# Side-chain swaps in a nanobody against a HigA-family antidote protein

The target is the addiction module antidote protein, HigA family, from Pseudomonas.

Target sequence: MKTNGMRPVHPGEVLHEEFLLELGITPTTLARALKVSVPTVNDIIRERRDVSADMAIRLARYFGTSADFWMNLQSACALATAYAANGEQIVHEVEPLAGRG

Starting nanobody, numbered sequentially along the chain: EVQLVESGGGVVQPGGSLRLSCAASGFRVQIHAMYWYRQAAGIERELIAYIDQGGNTNYVDSVKGRFTISRDNSENTMYLQMNSLRAEDTGLYYCARLRIGYLDTPTDPDAMSHWGQGTLVTVSS

In silico complex, binder last:
Amino acid sequence: MKTNGMRPVHPGEVLHEEFLLELGITPTTLARALKVSVPTVNDIIRERRDVSADMAIRLARYFGTSADFWMNLQSACALATAYAANGEQIVHEVEPLAGRG
Amino acid sequence: EVQLVESGGGVVQPGGSLRLSCAASGFRVQIHAMYWYRQAAGIERELIAYIDQGGNTNYVDSVKGRFTISRDNSENTMYLQMNSLRAEDTGLYYCARLRIGYLDTPTDPDAMSHWGQGTLVTVSS
């Protein structure tokens, strides 16, 4: 599969497409299993809510992943999004310590 | 639909190198434990190496130092770099993905949810 390699993968996409759809698990069923609210799960799947450390631990326990896996996806997505939105401005605004001058 | 397609097999002389590819579709390789097995004629599939969901690699002793497992997330592909090949490395090489829900990385082939079709490696003079 050729991903959109310039665009980061949101953990909600991974949760929905690679876990829920493959296993036939609904967001409602997942929320009950994770002991969280249905809106929490839905907002993550819709990519409107970040995966928290607490949620990463719950997902890891339920699906047999590492919690770091979910946190790394979230971190990579957040950084890529920030770079795309603000990266050029930040490079112009912030002078490297070694390059003062 | 989940699919795994191996490629890169061929005929090579002892001491040679090959790089196998396992192209995945329907899931992202970086989020699942992924495995390489091989099967020589008349023998059960045997584990070669795996990479867990955290990126940690493991190798059976017979290939340590000669084989390197890796993945390229942008191409959704896992690789097996095979160096210093020996006649006993001859066999059909399969990639596999661990079934969702395991808390560890079992190596029993029955724990795998999906398999590729295999790519043949022949090491001969």

All structures and binding outcomes here are computed predictions, and none comes from an assay.

1. Would I100P, in the nanobody's CDR3, help or hurt the predicted interaction with the target? Hurt, so the starting sequence remains the template, the best design so far and the one on which each variant is built. Neither molecule can be placed reliably on the target, so no contacts explain the result. Proline removes a branched hydrophobic side chain and restricts the backbone, and either change could matter.

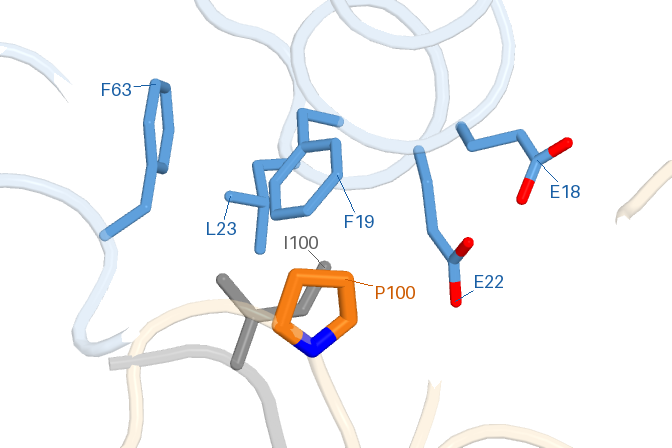
I100P is shown with the old side chain in gray, the new one in orange, and target Glu18, Phe19, Glu22, Leu23 and Phe63 in blue. Throughout, dashed lines are the polar contacts of just the one model drawn; a bond that most other predictions lack is treated as absent in the text.

2. Is the I31E variant predicted to bind the target less well than the template? Yes, less well. The swap puts a negative charge in place of a hydrophobic CDR1 residue. The binding geometry is uncertain before and after, so a preference for a nonpolar side chain here is only an inference.

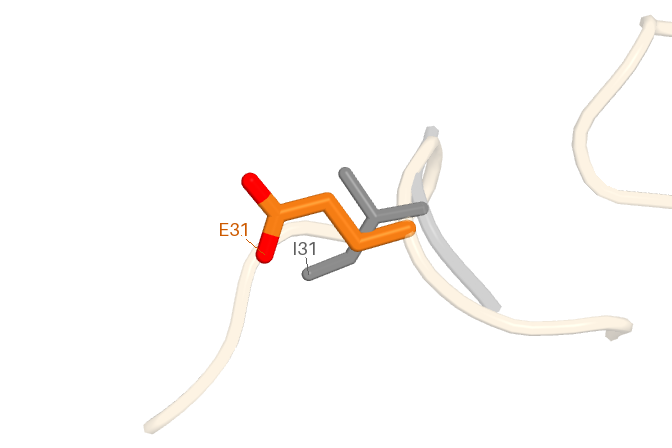
I31E is shown with the old binder laid onto the new pose and no target residue close enough to draw.

3. Would H32N be a step backward for this binder? Yes, modelled binding worsens. Asparagine can still form hydrogen bonds from this CDR1 position, but it lacks histidine's ring and some of its reach. Without a dependable complex, the cause stays open.

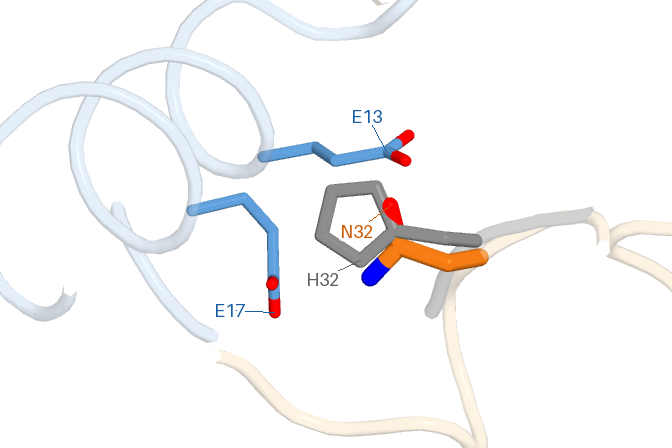
H32N appears near target Glu13 and Glu17, with the old binder laid onto the new pose.

4. Is I100A tolerated without loss of predicted affinity? No, affinity is lost. Alanine trims the CDR3 side chain to a methyl group without constraining the backbone as proline does. This suggests that the isoleucine side chain itself is useful, though there are no reliable contacts to confirm it.

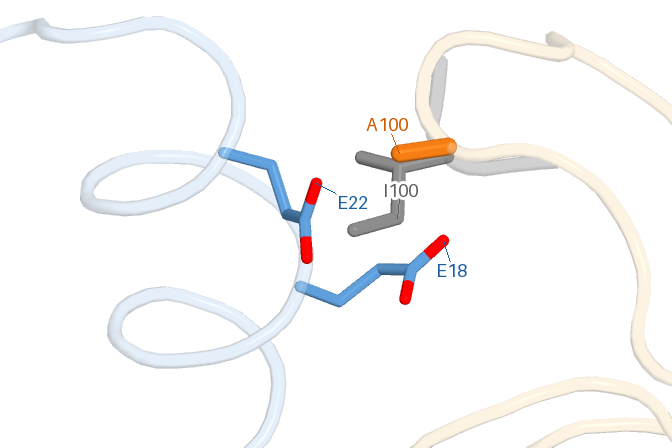
I100A appears near target Glu18 and Glu22, with the old binder laid onto the new pose.

5. Could you tell whether the variant with Q30R and L103F loses or gains affinity relative to the template? It is predicted to lose affinity. CDR1 acquires a positive charge while CDR3 trades an aliphatic side chain for a ring. The binder's placement remains unsettled, and the loss cannot be assigned to either swap.

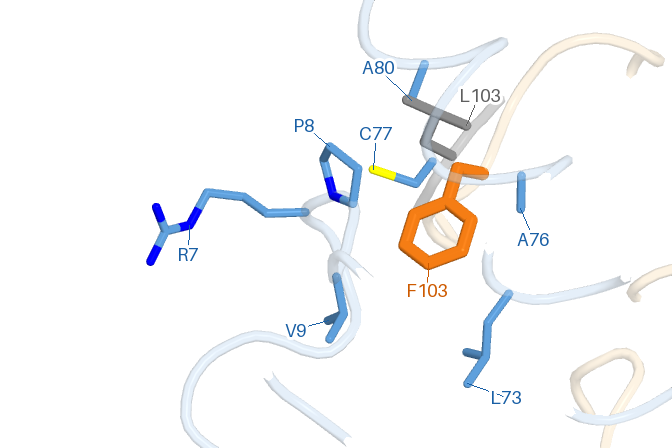
L103F is shown with target residues including Arg7, Val9 and Leu73, with the old binder laid onto the new pose.

6. Would R97K together with I100L help or hurt the modelled interaction? Hurt. Both CDR3 swaps look mild, since lysine keeps the charge and leucine keeps the size and hydrophobicity. Side-chain shape may therefore matter at one or both positions, but the structures are too uncertain to say how.

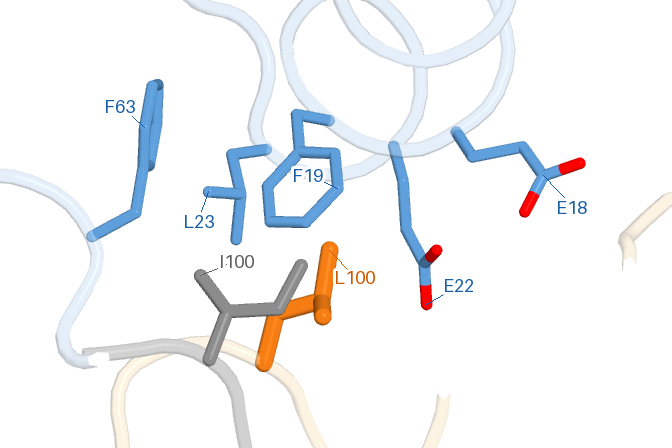
I100L is shown with target Glu18, Phe19, Glu22, Leu23 and Phe63.

7. Is the Q53N variant expected to bind less well than the template? No, about as well. This CDR2 side chain keeps its amide and becomes one carbon shorter. The binder still has no well-defined position on the target, and the swap is not kept.

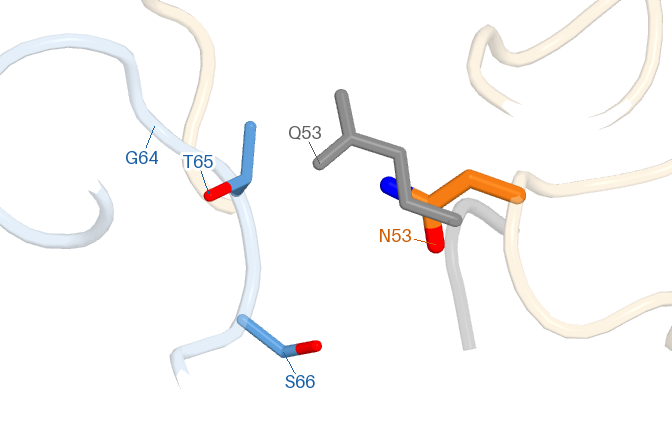
Q53N is shown beside target Gly64, Thr65 and Ser66.

8. Would F27Y with I31L, both in CDR1, be a step backward? No, the prediction is more like standing still. This variant can be placed on the target: its Tyr27 grazes target Glu18, and its Leu31 rests against target Val14 and Phe69. Those nonpolar neighbors offer a possible reason why glutamate fares poorly at position 31. With no clear gain, however, the template stays as it is.

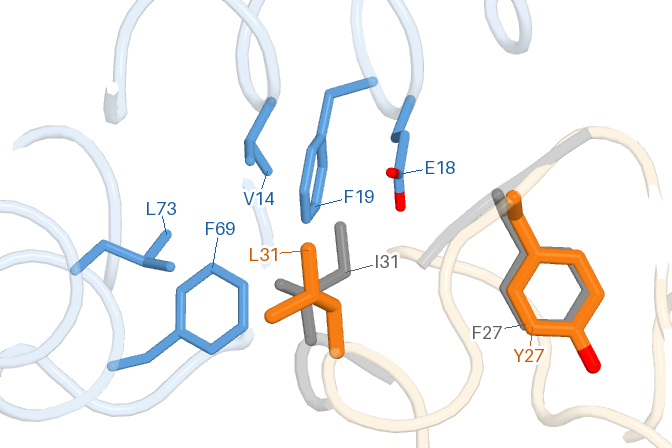
I31L and F27Y are shown with target Val14, Glu18, Phe19, Phe69 and Leu73.

9. Is I100W tolerated without loss of affinity? No, computed affinity is lost. No trustworthy contacts are available to explain it. Since both the large tryptophan and the small alanine do worse than isoleucine, this CDR3 position seems to need a particular fit that hydrophobic bulk alone cannot supply.

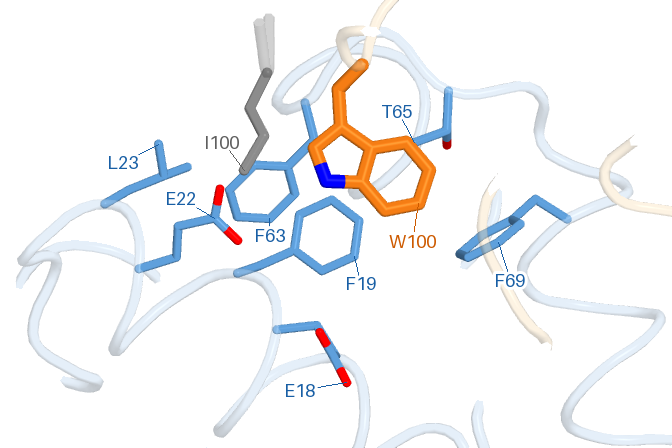
I100W is shown among target residues including Phe19, Glu22, Leu23, Phe63 and Phe69.

10. Does the G54D variant lose or gain affinity relative to the template? It gains a great deal of predicted affinity and becomes the new template. With glycine at this CDR2 position the binder's placement is uncertain, whereas with aspartate it is well defined, and Asp54 forms a hydrogen bond to target Ser66. A carboxylate is a good acceptor for serine, and replacing glycine may also steady the loop.

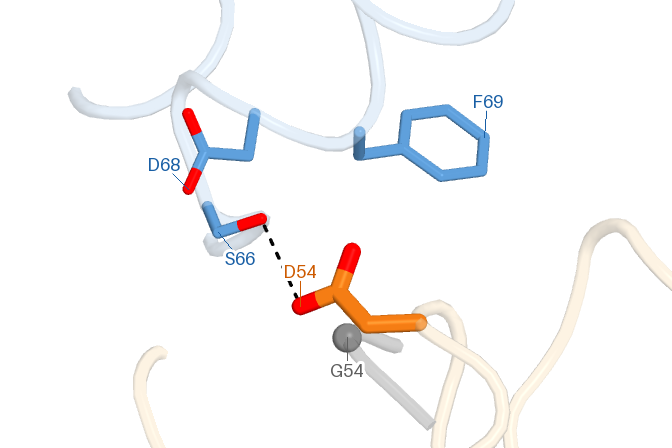
G54D is shown with target Ser66, Asp68 and Phe69.

11. Would F27W plus I100L help or hurt the predicted interaction? Hurt, and badly. In the template, Phe27 of CDR1 only brushes target Glu18, while Ile100 of CDR3 nestles against target Phe19, Glu22 and Leu23. The variant no longer docks convincingly. A poorer fit at position 100 would agree with the earlier swaps there, but the bulkier Trp27 may also contribute.

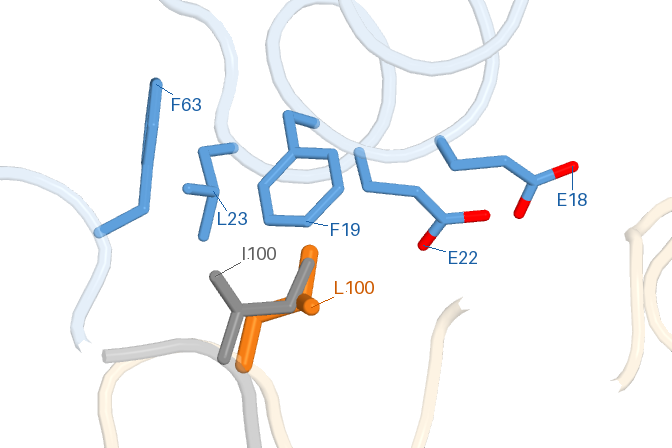
I100L is shown against target Glu18, Phe19, Glu22, Leu23 and Phe63.

12. Is the variant carrying R97P and L103D, both in CDR3, predicted to bind less well than the template? Yes, far less well. Beforehand, binder Arg97 forms a salt bridge with target Glu22, and binder Leu103 lies against target Gly64. Afterward, no reliable arrangement emerges. Proline cannot make that bridge and may distort the loop, while aspartate puts a charge at a packing contact, so either could be responsible.

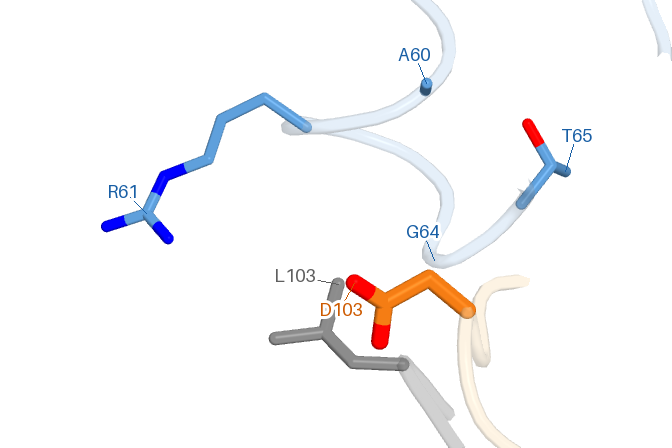
L103D appears near target Ala60, Arg61, Gly64 and Thr65, with the variant laid onto the earlier design's pose.

13. Would I31F be a step backward for this binder? No, it is a large step forward in predicted binding, and it joins G54D in the template. In CDR1, Ile31 contacts target Val14, Glu18, Phe19 and Phe69. Phe31 gives up Phe19, keeps the others and reaches target Val9 and Leu73. The broad ring probably fills this largely hydrophobic patch better, enough to outweigh binder Leu103 easing away from target Gly64.

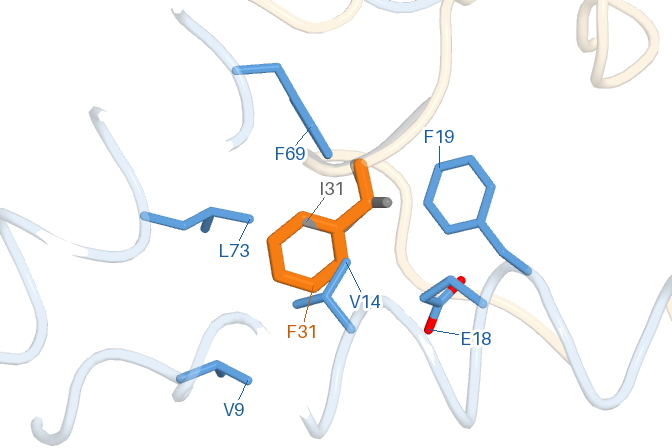
I31F is shown with target Val9, Val14, Glu18, Phe19, Phe69 and Leu73.

14. Is R97Q tolerated without loss of affinity? No, predicted affinity falls. The salt bridge from binder Arg97 to target Glu22 disappears, and neutral Gln97 finds no lasting partner on the target. Binder His32 gains packing against target Glu18, which evidently does not compensate. Because this swap comes alone, it is the clearest evidence that the charge pair matters.

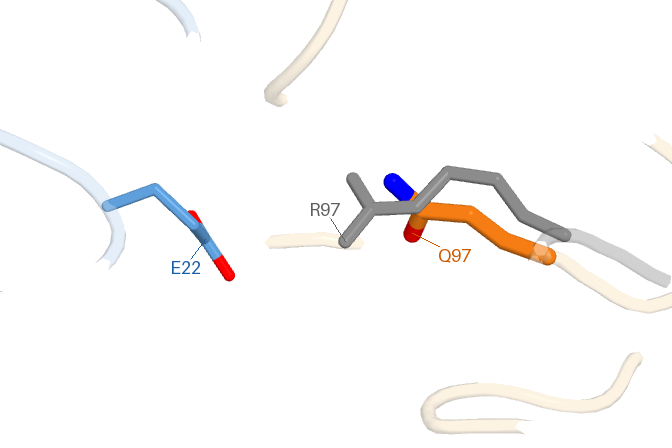
R97Q is shown with target Glu22.

15. Could you say whether the variant with F31I and D54S loses or gains affinity relative to the template? It is predicted to lose heavily. Binder Ile31 sits against target Phe19, Thr65 and Phe69, without the ring's contacts to Val9, Val14, Glu18 and Leu73. Binder Ser54 merely skims target Ser66, where aspartate makes a hydrogen bond. The rest of CDR1 changes partners too: Arg28 loses its salt bridges to target Glu13 and Glu17, and His32 loses its hydrogen bond to target Glu18. Binder Arg28, Gln30 and His32 instead lean on target Val14, Phe69 and Phe19, respectively. Undoing I31F probably accounts for some of the loss, but the share due to D54S is unknown.

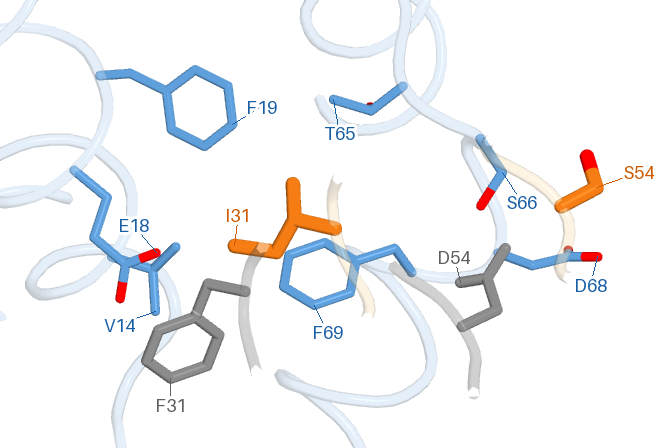
F31I and D54S are shown with target residues including Val14, Phe19, Thr65, Ser66 and Phe69.

16. Would F31G with L103F help or hurt the computed interaction? Hurt, by a wide margin, and the binder's position becomes uncertain. Glycine removes the whole CDR1 side chain that covers the patch around target Val14 and Phe69, whereas the template's Leu103 has only glancing contact with target Ala60, Arg61 and Gly64. Losing Phe31 is thus the likelier cause, although neither swap is tested alone.

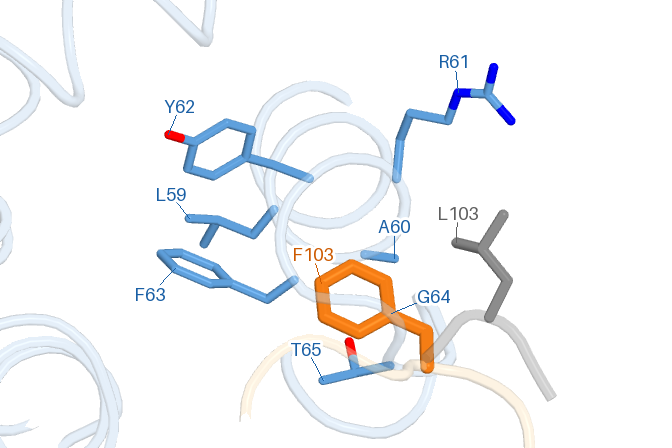
L103F appears beside target Leu59 through Thr65, with the variant laid onto the earlier design's pose.

17. Is the variant with Q53N and Y102G expected to bind less well than the template? No, about equally well, and the template is unchanged. Binder Gln53 contacts target Thr65 and Phe69, while the shorter asparagine keeps only Phe69. In CDR3, Tyr102 just brushes target Phe63 and Gly64, and glycine still brushes Gly64. Binder His32 also gains packing against target Glu18. Neither the extra length at 53 nor the ring at 102 appears essential.

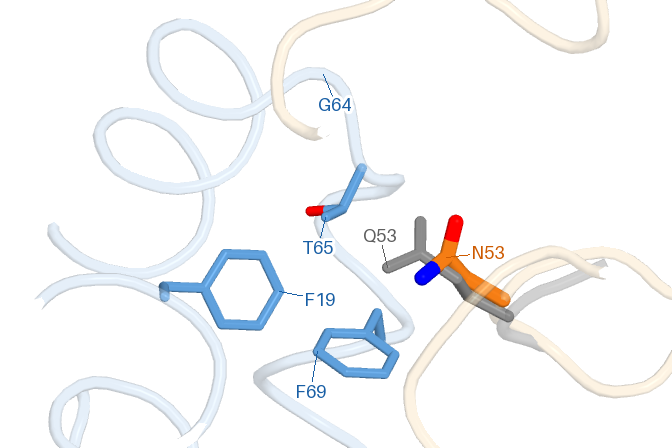
Q53N is shown with target Phe19, Gly64, Thr65 and Phe69.

18. Would L103R with D104P, both in CDR3, be a step backward? No, they are a step forward in predicted binding, and both are kept. Binder Arg103 settles against target Gly64, where leucine only skirts Ala60, Arg61 and Gly64. Binder Asp104 has no persistent target contact, while Pro104 lightly meets Gly64. Arginine's long side chain may pack better, proline may stiffen the loop, and the more positive net charge may suit a glutamate-rich site. The two swaps' contributions cannot be separated.

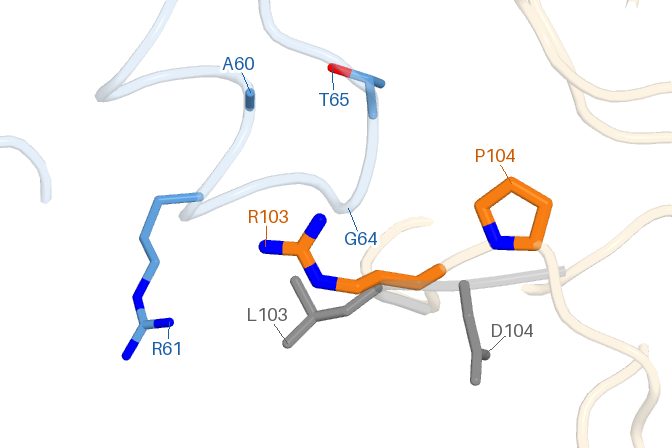
L103R and D104P are shown with target Ala60, Arg61, Gly64 and Thr65.

The best design overall is variant 18, which carries I31F, G54D, L103R and D104P. It is predicted to bind far better than the starting nanobody, with a confidently modelled interface.

Final sequence: EVQLVESGGGVVQPGGSLRLSCAASGFRVQFHAMYWYRQAAGIERELIAYIDQDGNTNYVDSVKGRFTISRDNSENTMYLQMNSLRAEDTGLYYCARLRIGYRPTPTDPDAMSHWGQGTLVTVSS

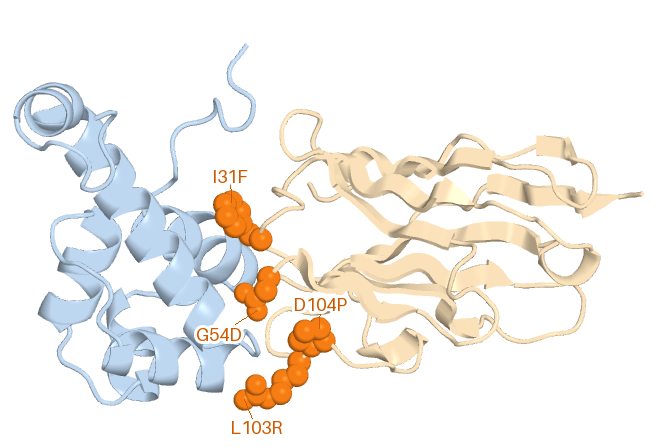
The whole final complex is shown with the target in pale blue, the binder in pale orange, and the side chains changed by I31F, G54D, L103R and D104P as orange spheres.

Against this target, the predictions favor hydrophobic contacts flanked by polar ones. Binder position 31 does best with phenylalanine, which covers target Val9, Val14, Glu18 and Phe69. Position 100 favors isoleucine, against target Phe19, Glu22 and Leu23. Position 54 favors aspartate, which in the final model forms hydrogen bonds to target Ser66 and the backbone of Phe69.

The target's helical glutamates appear to call for positive charges and hydrogen-bond donors. Binder Arg97 pairs with Glu22, and binder His32 bonds to Glu18. Binder Arg28, though never swapped, bridges to Glu13, Glu17 and Glu18. Elsewhere, binder Gly101 makes a backbone-to-backbone hydrogen bond with target Phe63, and binder Arg103 and Pro104 are favored as a pair near target Gly64. Binder positions 53 and 102 seem more forgiving.

The predictions argue against a negative charge at binder position 31 and probably against removing its side chain. They also disfavor asparagine at 32, glycine at 54, loss of the positive charge at 97, and proline, alanine or tryptophan at 100.